# Tuning a minibinder against a bacterial phosphodiesterase

The surface this binder covered was a largely hydrophobic set of β-strands on a bacterial phosphodiesterase, bordered by a helix and by loops carrying aspartates. The target chain shown may be just one domain of the enzyme.

Target sequence: MKLVIASDLHGAAPAVRSLAARIEAEAPDRVLLLGDLLYHGPRNDLPEGYAPREVASVLNGMAARITAVRGNCDAEVDQMMLDFPCLADYALV

Starting binder, 90 residues: DRRRRARARARARARARARVRASGNRVVLELDFVAAEPEFFVGEVELPDPPDVPADEPHLLIRRNPSNKNRAQIEFPPSFYPATIRFLRR

Structure prediction before any mutation:
């Protein structure tokens, strides 16, 4: 069983494109997202290429393979953008 | 076993710190993210295909650390312990 684990995309389109390319290359059985997907929080500057709608679109294209848990910056408005649960405190695989 | 754990920890220190510890009858992989950077973390974990696993024994438990969300945990039963863990640069 192969897992790709990612986190802290912070709404950056270059980051999600790099993740998508890696997922295509590795062909994992599951993708685990550890949070901070669409927002960067008050401790970080706005990332280069900040485009949270694009990030959500890319992730939604693979929603069936994603298991996610809530990070520092994930809130109800982020859940409204995503086609998989992202606010759980834990996940079982 | 211990050499694999040491190698996994050494490789993870370039991007995120990872370490393995025992917790009761489970093994815990801890990941430490540097939140000061806007870069994302990507890692790859390869687990053996488990045999028939009892319904009352979870395979993996994944969560962000509730007291420090710059950290996350992946807990697994000892039968997964020989799993290969690789952290990808980028």
């Amino acid at each position: 069983m192969k897992l790709v684990i990612a986190s802290d995309l912070h709404g950056a389109a270059p980051a999600v494109r790099s993740l998508a390319a890696r997922i295509e290359a590795e062909a994992p059985d599951r993708v685990l997202l550890l949070g901070d997907l669409l927002y960067h929080g008050p401790r970080n500057d706005l990332p280069e290429g900040y485009a949270p709608r694009e990030v959500a679109s890319v992730l939604n294209g693979m929603a069936a393979r994603i298991t996610a848990v809530r990070g520092n910056c994930d809130a109800e408005v982020d859940q409204m953008m995503l086609d998989f649960p992202c606010l759980a405190d834990y996940a079982l695989v | 076993d211990r050499r694999r754990r040491a190698r996994a920890r050494a490789r993870a220190r370039a991007r995120a710190r990872a370490r393995v510890r025992a917790s009761g009858n489970r093994v815990v992989l801890e990941l430490d993210f540097v939140a000061a950077e806007p870069e994302f973390f990507v890692g790859e974990v390869e687990l053996p295909d488990p045999p028939d696993v009892p319904a009352d024994e979870p395979h993996l438990l994944i969560r962000r650390n509730p007291s420090n969300k710059n950290r996350a945990q992946i807990e697994f039963p000892p039968s997964f312990y020989p799993a290969t863990i690789r952290f990808l640069r980028r």

At the start, binder strand 3 paired with the target's N-terminal strand, while binder strand 4 paired with target Ala91 and Val93 at the C-terminus. All structures and outcomes here were predicted by a model, not measured in an experiment.

Each candidate added binder mutations to the current lead, the best design up to that point, and was compared with it.

## 1. V42A/L60Q

Binder Val42, in strand 3, lay loosely against the target's first strand and helix, while binder Leu60, in strand 4, packed and paired backbones with target Val93. Modeling suggested that, upon V42A/L60Q, the binder lost affinity for the target, so the starting design stayed.

No reliable pose emerged. Both mutations reduced hydrophobic surface, which may explain the loss, but neither was tested alone.

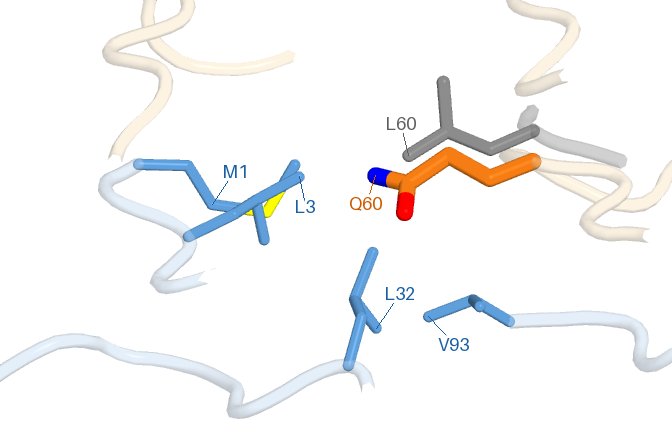
L60Q near target Met1, Leu3, Leu32 and Val93, with the old side chain gray, the new one orange and target residues blue. These views use one predicted model apiece and draw its polar contacts as dashes; the text follows the consensus of the predictions, so the two can differ.

## 2. E39F/F80N

Binder Glu39, in strand 3, grazed target Asp8, and binder loop residue Phe80 had no lasting contact. If E39F/F80N were made, binding would probably be improved, and this candidate became the current lead.

Binder Phe39 took over the backbone hydrogen bond to target Ser7 from binder Phe41, as the strand pairing shifted by two residues. Binder Asn80 stayed off the interface. Removing an acid near target Asp8 may have favored the new register, although the mutations were not separated.

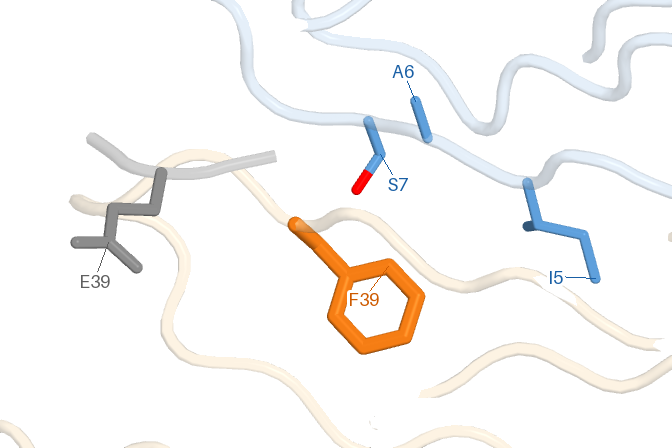
E39F beside target Ile5, Ala6 and Ser7, with the old binder laid onto the new pose.

## 3. V45I/L60M

Binder Val45, in strand 3, paired backbones with target Met1, and binder Leu60 rested against target Met1 and Val93. The V45I/L60M interaction was predicted to keep the strength of the current lead, which stayed.

Both new side chains reached target Leu3, and the backbone bonds survived. These sites apparently tolerated other hydrophobic residues without profiting from the extra contact.

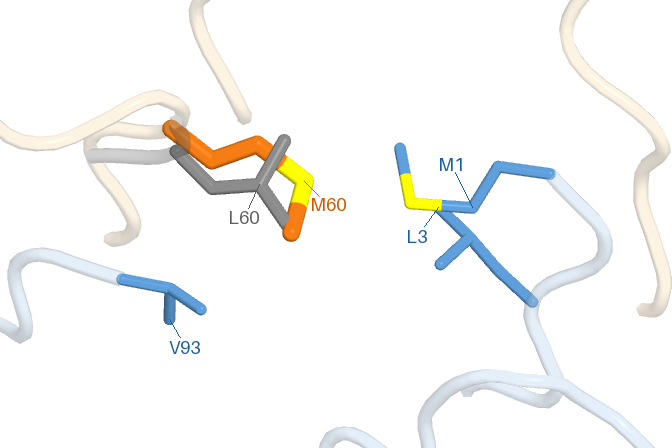
L60M with target Met1, Leu3 and Val93.

## 4. A36S/R64Q

Binder loop residue Ala36 brushed target His10 and Asn44. Binder Arg64, in strand 4, formed salt bridges with target Asp8 and Asp36, bonded to the backbone of target Leu34 and lay on target Gly71. Modeling suggested that A36S/R64Q cost the binder affinity, and it was dropped.

The complex could not be placed confidently. Glutamine cannot form salt bridges, making lost charge pairing the likeliest cause.

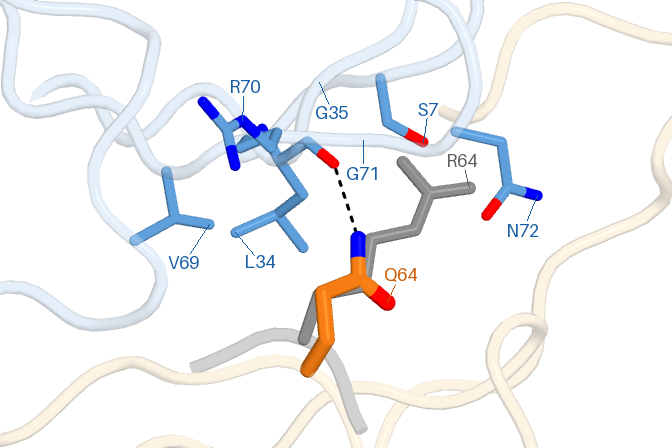
R64Q among target Ser7, Leu34, Gly35 and Gly71.

## 5. P38I/I62K

Binder loop residue Pro38 sat on target Ala15. Binder Ile62, in strand 4, packed against target Leu32 and Val69 and paired with target Ala91. With P38I/I62K, binding would probably be severely compromised, so the current lead stood.

There was no dependable pose to inspect. Burying lysine in a hydrophobic patch is costly and plausibly contributed, though losing proline's rigidity could also have mattered.

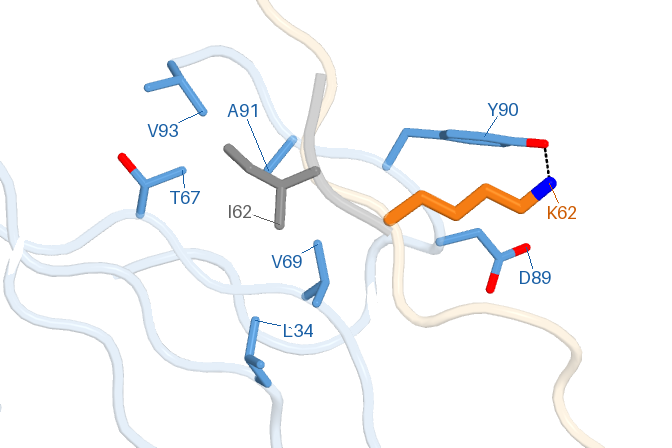
I62K near target Leu34, Val69, Ala91 and Val93.

## 6. V45L/R89Q

Binder Val45 held target Met1 through the backbone, and binder Arg89, in the tail, skimmed target Arg22. The modeled V45L/R89Q interaction lost strength against the current lead, and the pair was discarded.

Binder Leu45 kept the pairing, and the backbone of binder Gln89 gained a hydrogen bond to target Arg22. These contacts did not explain the loss.

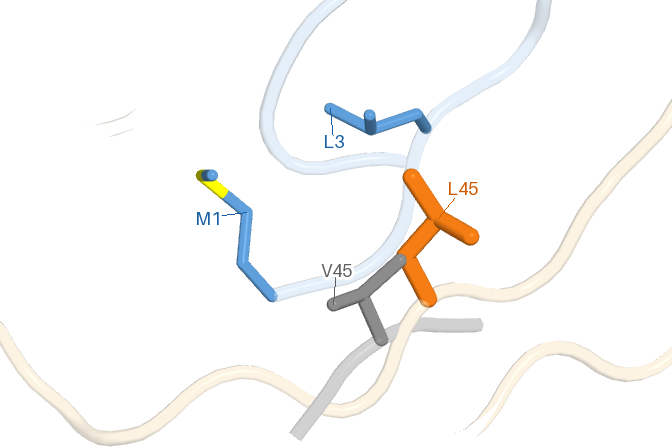
V45L beside target Met1 and Leu3.

## 7. L47K/L88R

Binder loop residue Leu47 covered target Met1, while binder Leu88, in strand 6, only just reached target Glu26. Modeling suggested that, upon L47K/L88R, affinity fell, so neither mutation was kept.

The binding mode became uncertain. Charged replacements may have sacrificed hydrophobic packing, and any attraction to target Glu26 apparently failed to compensate.

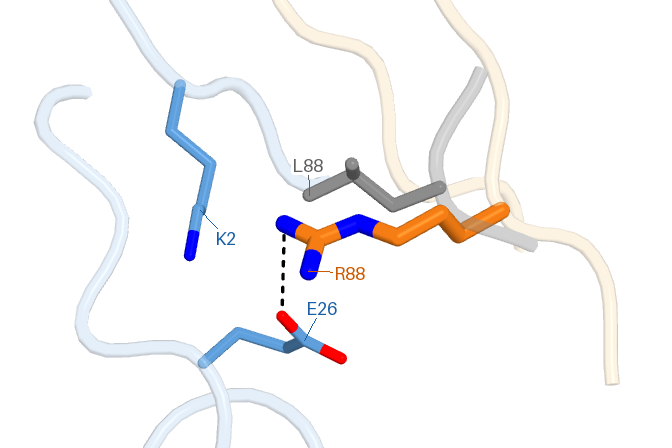
L88R near target Lys2 and Glu26.

## 8. F39I/I62V

Binder Phe39 paired with target Ser7, and binder Ile62 lay against target Leu32 and Val69. If F39I/I62V were made, binding would probably be compromised, and the candidate was set aside.

No trustworthy pose resulted. Valine only trimmed a methyl group, so exchanging an aromatic ring for a β-branched side chain was the larger change and perhaps the costlier one.

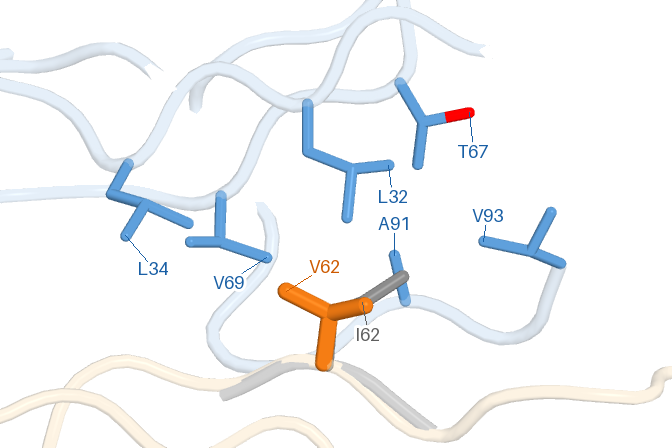
I62V among target Leu32, Leu34, Val69 and Ala91.

## 9. F33M/F41L

Binder loop residue Phe33 touched target Leu34, and binder Phe41, in strand 3, packed and paired with target Ile5. The computed F33M/F41L interaction matched the strength of the current lead without replacing it.

Both new residues preserved those contacts, suggesting that neither site needed an aromatic ring.

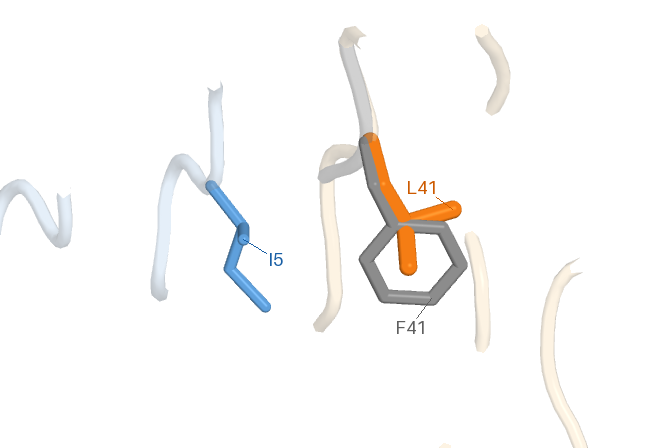
F41L against target Ile5.

## 10. F33L/A35P

Binder Phe33 leaned on target Leu34, and binder Ala35, in the same loop, grazed target Asn44. Modeling suggested that, upon F33L/A35P, the binder gained affinity, and both mutations were carried forward.

Binder Leu33 still met target Leu34. Binder Pro35 made no persistent contact, but its neighbor Ala36 now packed against target Asn44 and bonded through its backbone to target His10. Proline may have steadied the loop, though its share of the gain was not isolated.

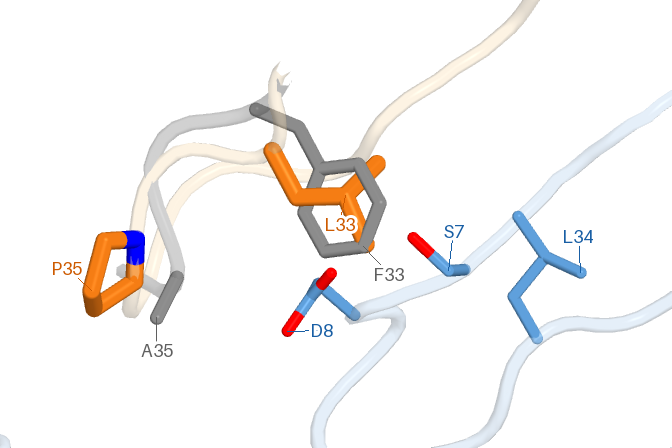
F33L/A35P near target Ser7, Asp8 and Leu34.

## 11. R4A/H59E

Binder Arg4, in helix 1, was off the interface, and binder loop residue His59 paired with target Val93. If R4A/H59E were made, binding would probably be untouched, so the current lead remained.

Binder Ala4 also made no lasting contact, and binder Glu59 kept the backbone bond, which presumably depended little on the side chain.

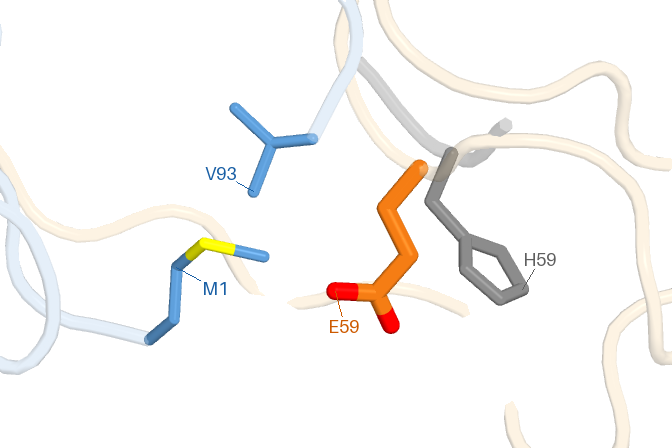
H59E with target Met1 and Val93.

## 12. P58H/R63Y

Binder loop residue Pro58 rested on target Leu92, and binder Arg63, in strand 4, on target Tyr90. The P58H/R63Y interaction was predicted to be about as strong as the current lead's, and was not adopted.

Binder His58 only brushed target Val93, but binder His59 picked up target Leu92, and binder Tyr63 stayed on target Tyr90. The packing seemed merely redistributed.

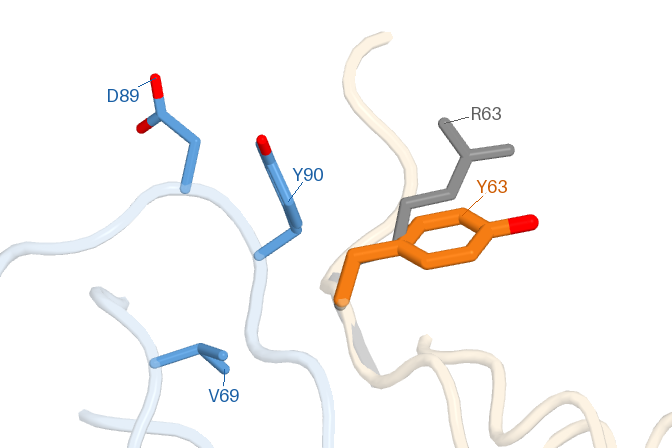
R63Y near target Val69, Asp89 and Tyr90.

## 13. F41A/G43L

Along strand 3, binder Phe41 packed and paired with target Ile5, while binder Gly43 offered target Leu3 only backbone bonding. Modeling suggested that F41A/G43L raised affinity, making this the current lead.

Both positions kept their pairing. Binder Leu43 now covered target Leu3 and Ile5, and binder Phe39 also reached target Ile5. Binder Leu31 and Leu33 lost their packing, and binder Ala36 its hydrogen bond. Alanine may have made room for the leucine, moving bulk to a better spot along the strand.

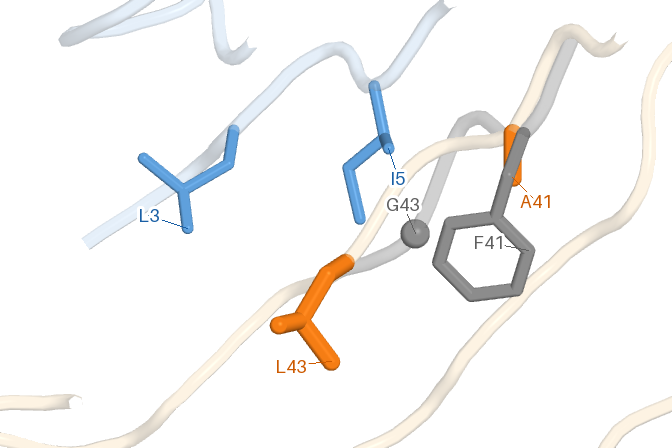
F41A/G43L over target Leu3 and Ile5.

## 14. I62V/R90Q

Binder Ile62 by now contacted target Leu32 and Val93, and the binder's terminal Arg90 skimmed target Ser18. If I62V/R90Q were made, binding would probably be improved, and both were kept.

Binder Val62 held on to target Leu32 and Ala91, while binder Gln90 settled on target Ala15. Binder Arg64 gained a bond to the backbone of target Gly35, although binder Leu61 left target Tyr90. Valine was evidently acceptable here, so the loss in candidate 8 may have reflected F39I or the earlier background.

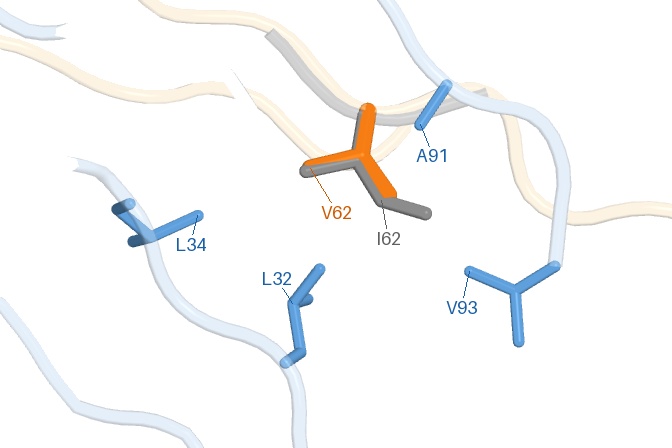
I62V with target Leu32, Leu34, Ala91 and Val93.

## 15. V45I/H59E

Binder Val45 paired with target Met1, and binder His59 lightly touched target Leu92 and Val93. The predicted V45I/H59E interaction lost strength against the current lead, which stayed.

Binder Ile45 kept its pairing, binder Glu59 met target Leu92, and binder Leu61 regained target Tyr90. However, binder Leu60 left target Met1, and binder Arg64 lost its bond to target Gly35. Each mutation had appeared in a neutral pair earlier, so context probably mattered.

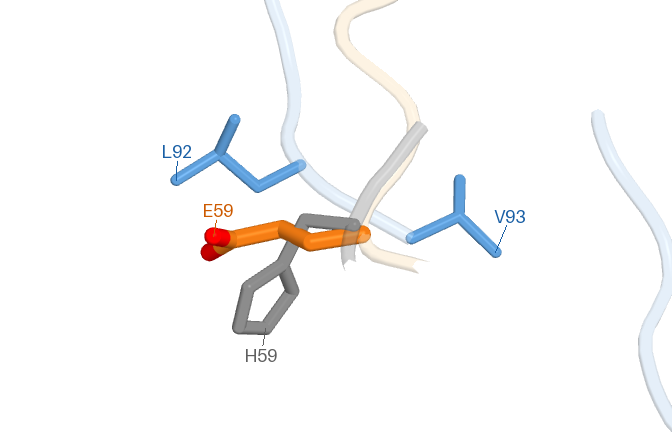
H59E beside target Leu92 and Val93.

## 16. L31I/H59E

Binder Leu31, in strand 2, grazed target Leu34, as binder His59 did target Leu92 and Val93. Modeling suggested that, upon L31I/H59E, the binder lost affinity, and the candidate was dropped.

Binder Ile31 had no stable contact, and binder Glu59 only brushed target Val93. Such small changes explained little, though a second loss involving H59E cast suspicion on glutamate in this background.

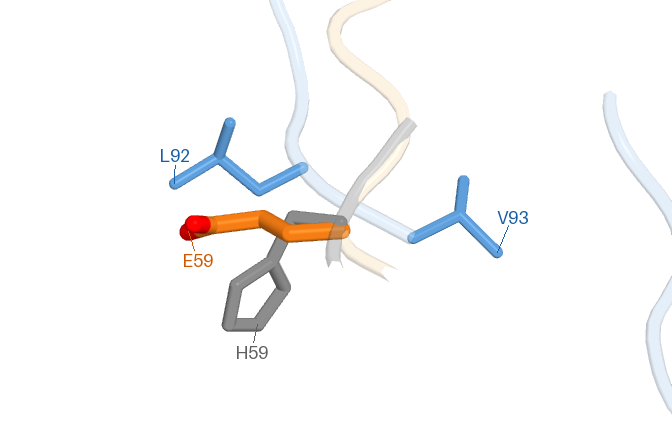
H59E near target Leu92 and Val93.

## 17. P38K/F40I

Binder Pro38 sat on target Ala15, and binder Phe40, in strand 3, nestled among target Ala6, Leu9, Ala15, Ser18 and Leu19. If P38K/F40I were made, binding would probably be badly compromised, so neither was retained.

Binder Lys38 still touched target Ala15, but binder Ile40 reached only target Leu19, and binder Gln90 lost its packing. Isoleucine probably underfilled the pocket between strand and helix, although proline was also removed, as in candidate 5.

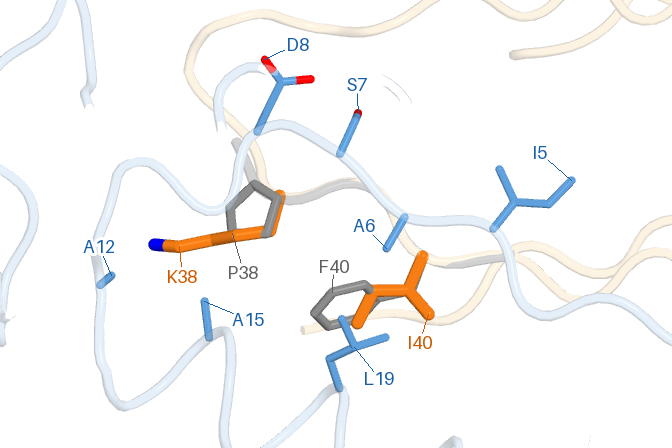
P38K/F40I among target Ala6, Ala12, Ala15 and Leu19.

## 18. F39Y/V62E

Binder Phe39 packed against target Ile5 and paired with target Ser7, while binder Val62 did likewise with target Leu32 and Ala91. The modeled F39Y/V62E interaction was far weaker than the current lead's, and the pair was rejected.

Binder Tyr39 preserved its contacts. Binder Glu62 lost both packing and pairing, merely skimming target Val69, Asp89 and Tyr90. As with lysine, a charge on this hydrophobic patch was the likely problem.

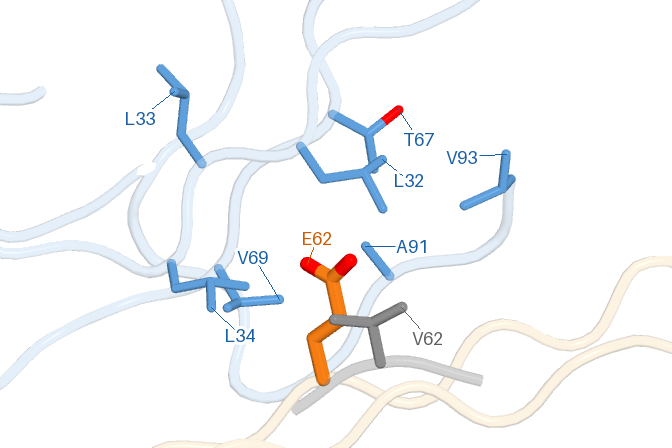
V62E near target Leu32, Leu34, Val69 and Ala91.

## 19. L61I/K69Q

Binder Leu61, in strand 4, lay against target Leu92, and binder loop residue Lys69 against target Asn72. Modeling suggested that, upon L61I/K69Q, the binder retained its affinity, leaving the current lead in place.

Binder Ile61 kept its contact. Binder Gln69 hydrogen-bonded to target Asn72 and reached target Gly71, but binder Arg64 let go of target Gly35 and Gly71. The gains and losses may have canceled.

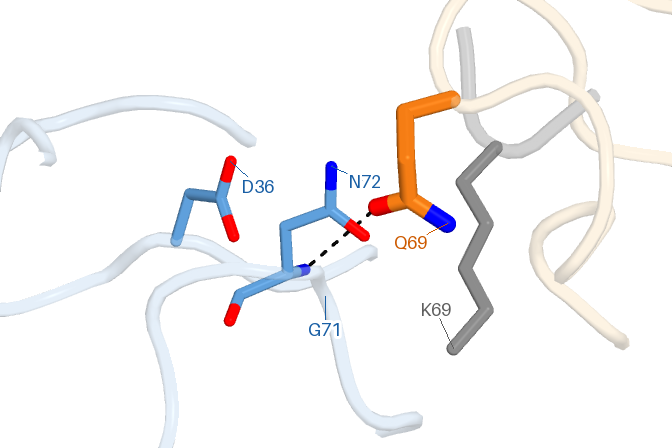
K69Q with target Asp36, Gly71 and Asn72.

## What this target wants from a binder

The best design overall was candidate 14, which carried F33L/A35P/E39F/F41A/G43L/I62V/F80N/R90Q and was predicted to bind far better than the start.

Final sequence: DRRRRARARARARARARARVRASGNRVVLELDLVPAEPFFAVLEVELPDPPDVPADEPHLLVRRNPSNKNRAQIEFPPSNYPATIRFLRQ

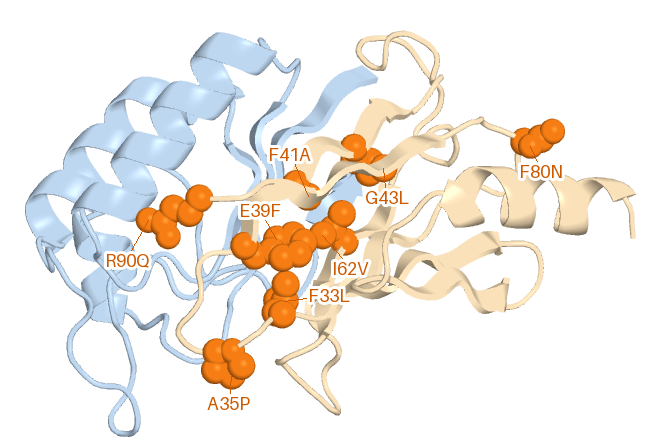
The final complex, with the target pale blue, the binder pale orange and side chains that differ from the start as orange spheres.

The predictions favored backbone pairing at both ends of the target chain: binder positions 39, 41, 43 and 45 with target Ser7, Ile5, Leu3 and Met1, and binder positions 60 and 62 with target Val93 and Ala91.

On that frame, they favored binder Phe40 between the target's strand and helix, binder Pro38 on target Ala15, and binder Phe39 and Leu43 over target Ile5 with a small residue between them. Binder position 62 suited valine or isoleucine, position 60 leucine or methionine, and position 64 an arginine facing target Asp8 and Asp36.

Since mutations came in pairs, individual assignments remained inferences. The largest predicted losses argued against charging binder position 62 or replacing binder Pro38 and Phe40. More moderate ones argued against neutralizing binder Arg64, or trading binder Leu47, Leu60 and Leu88 for polar or charged residues.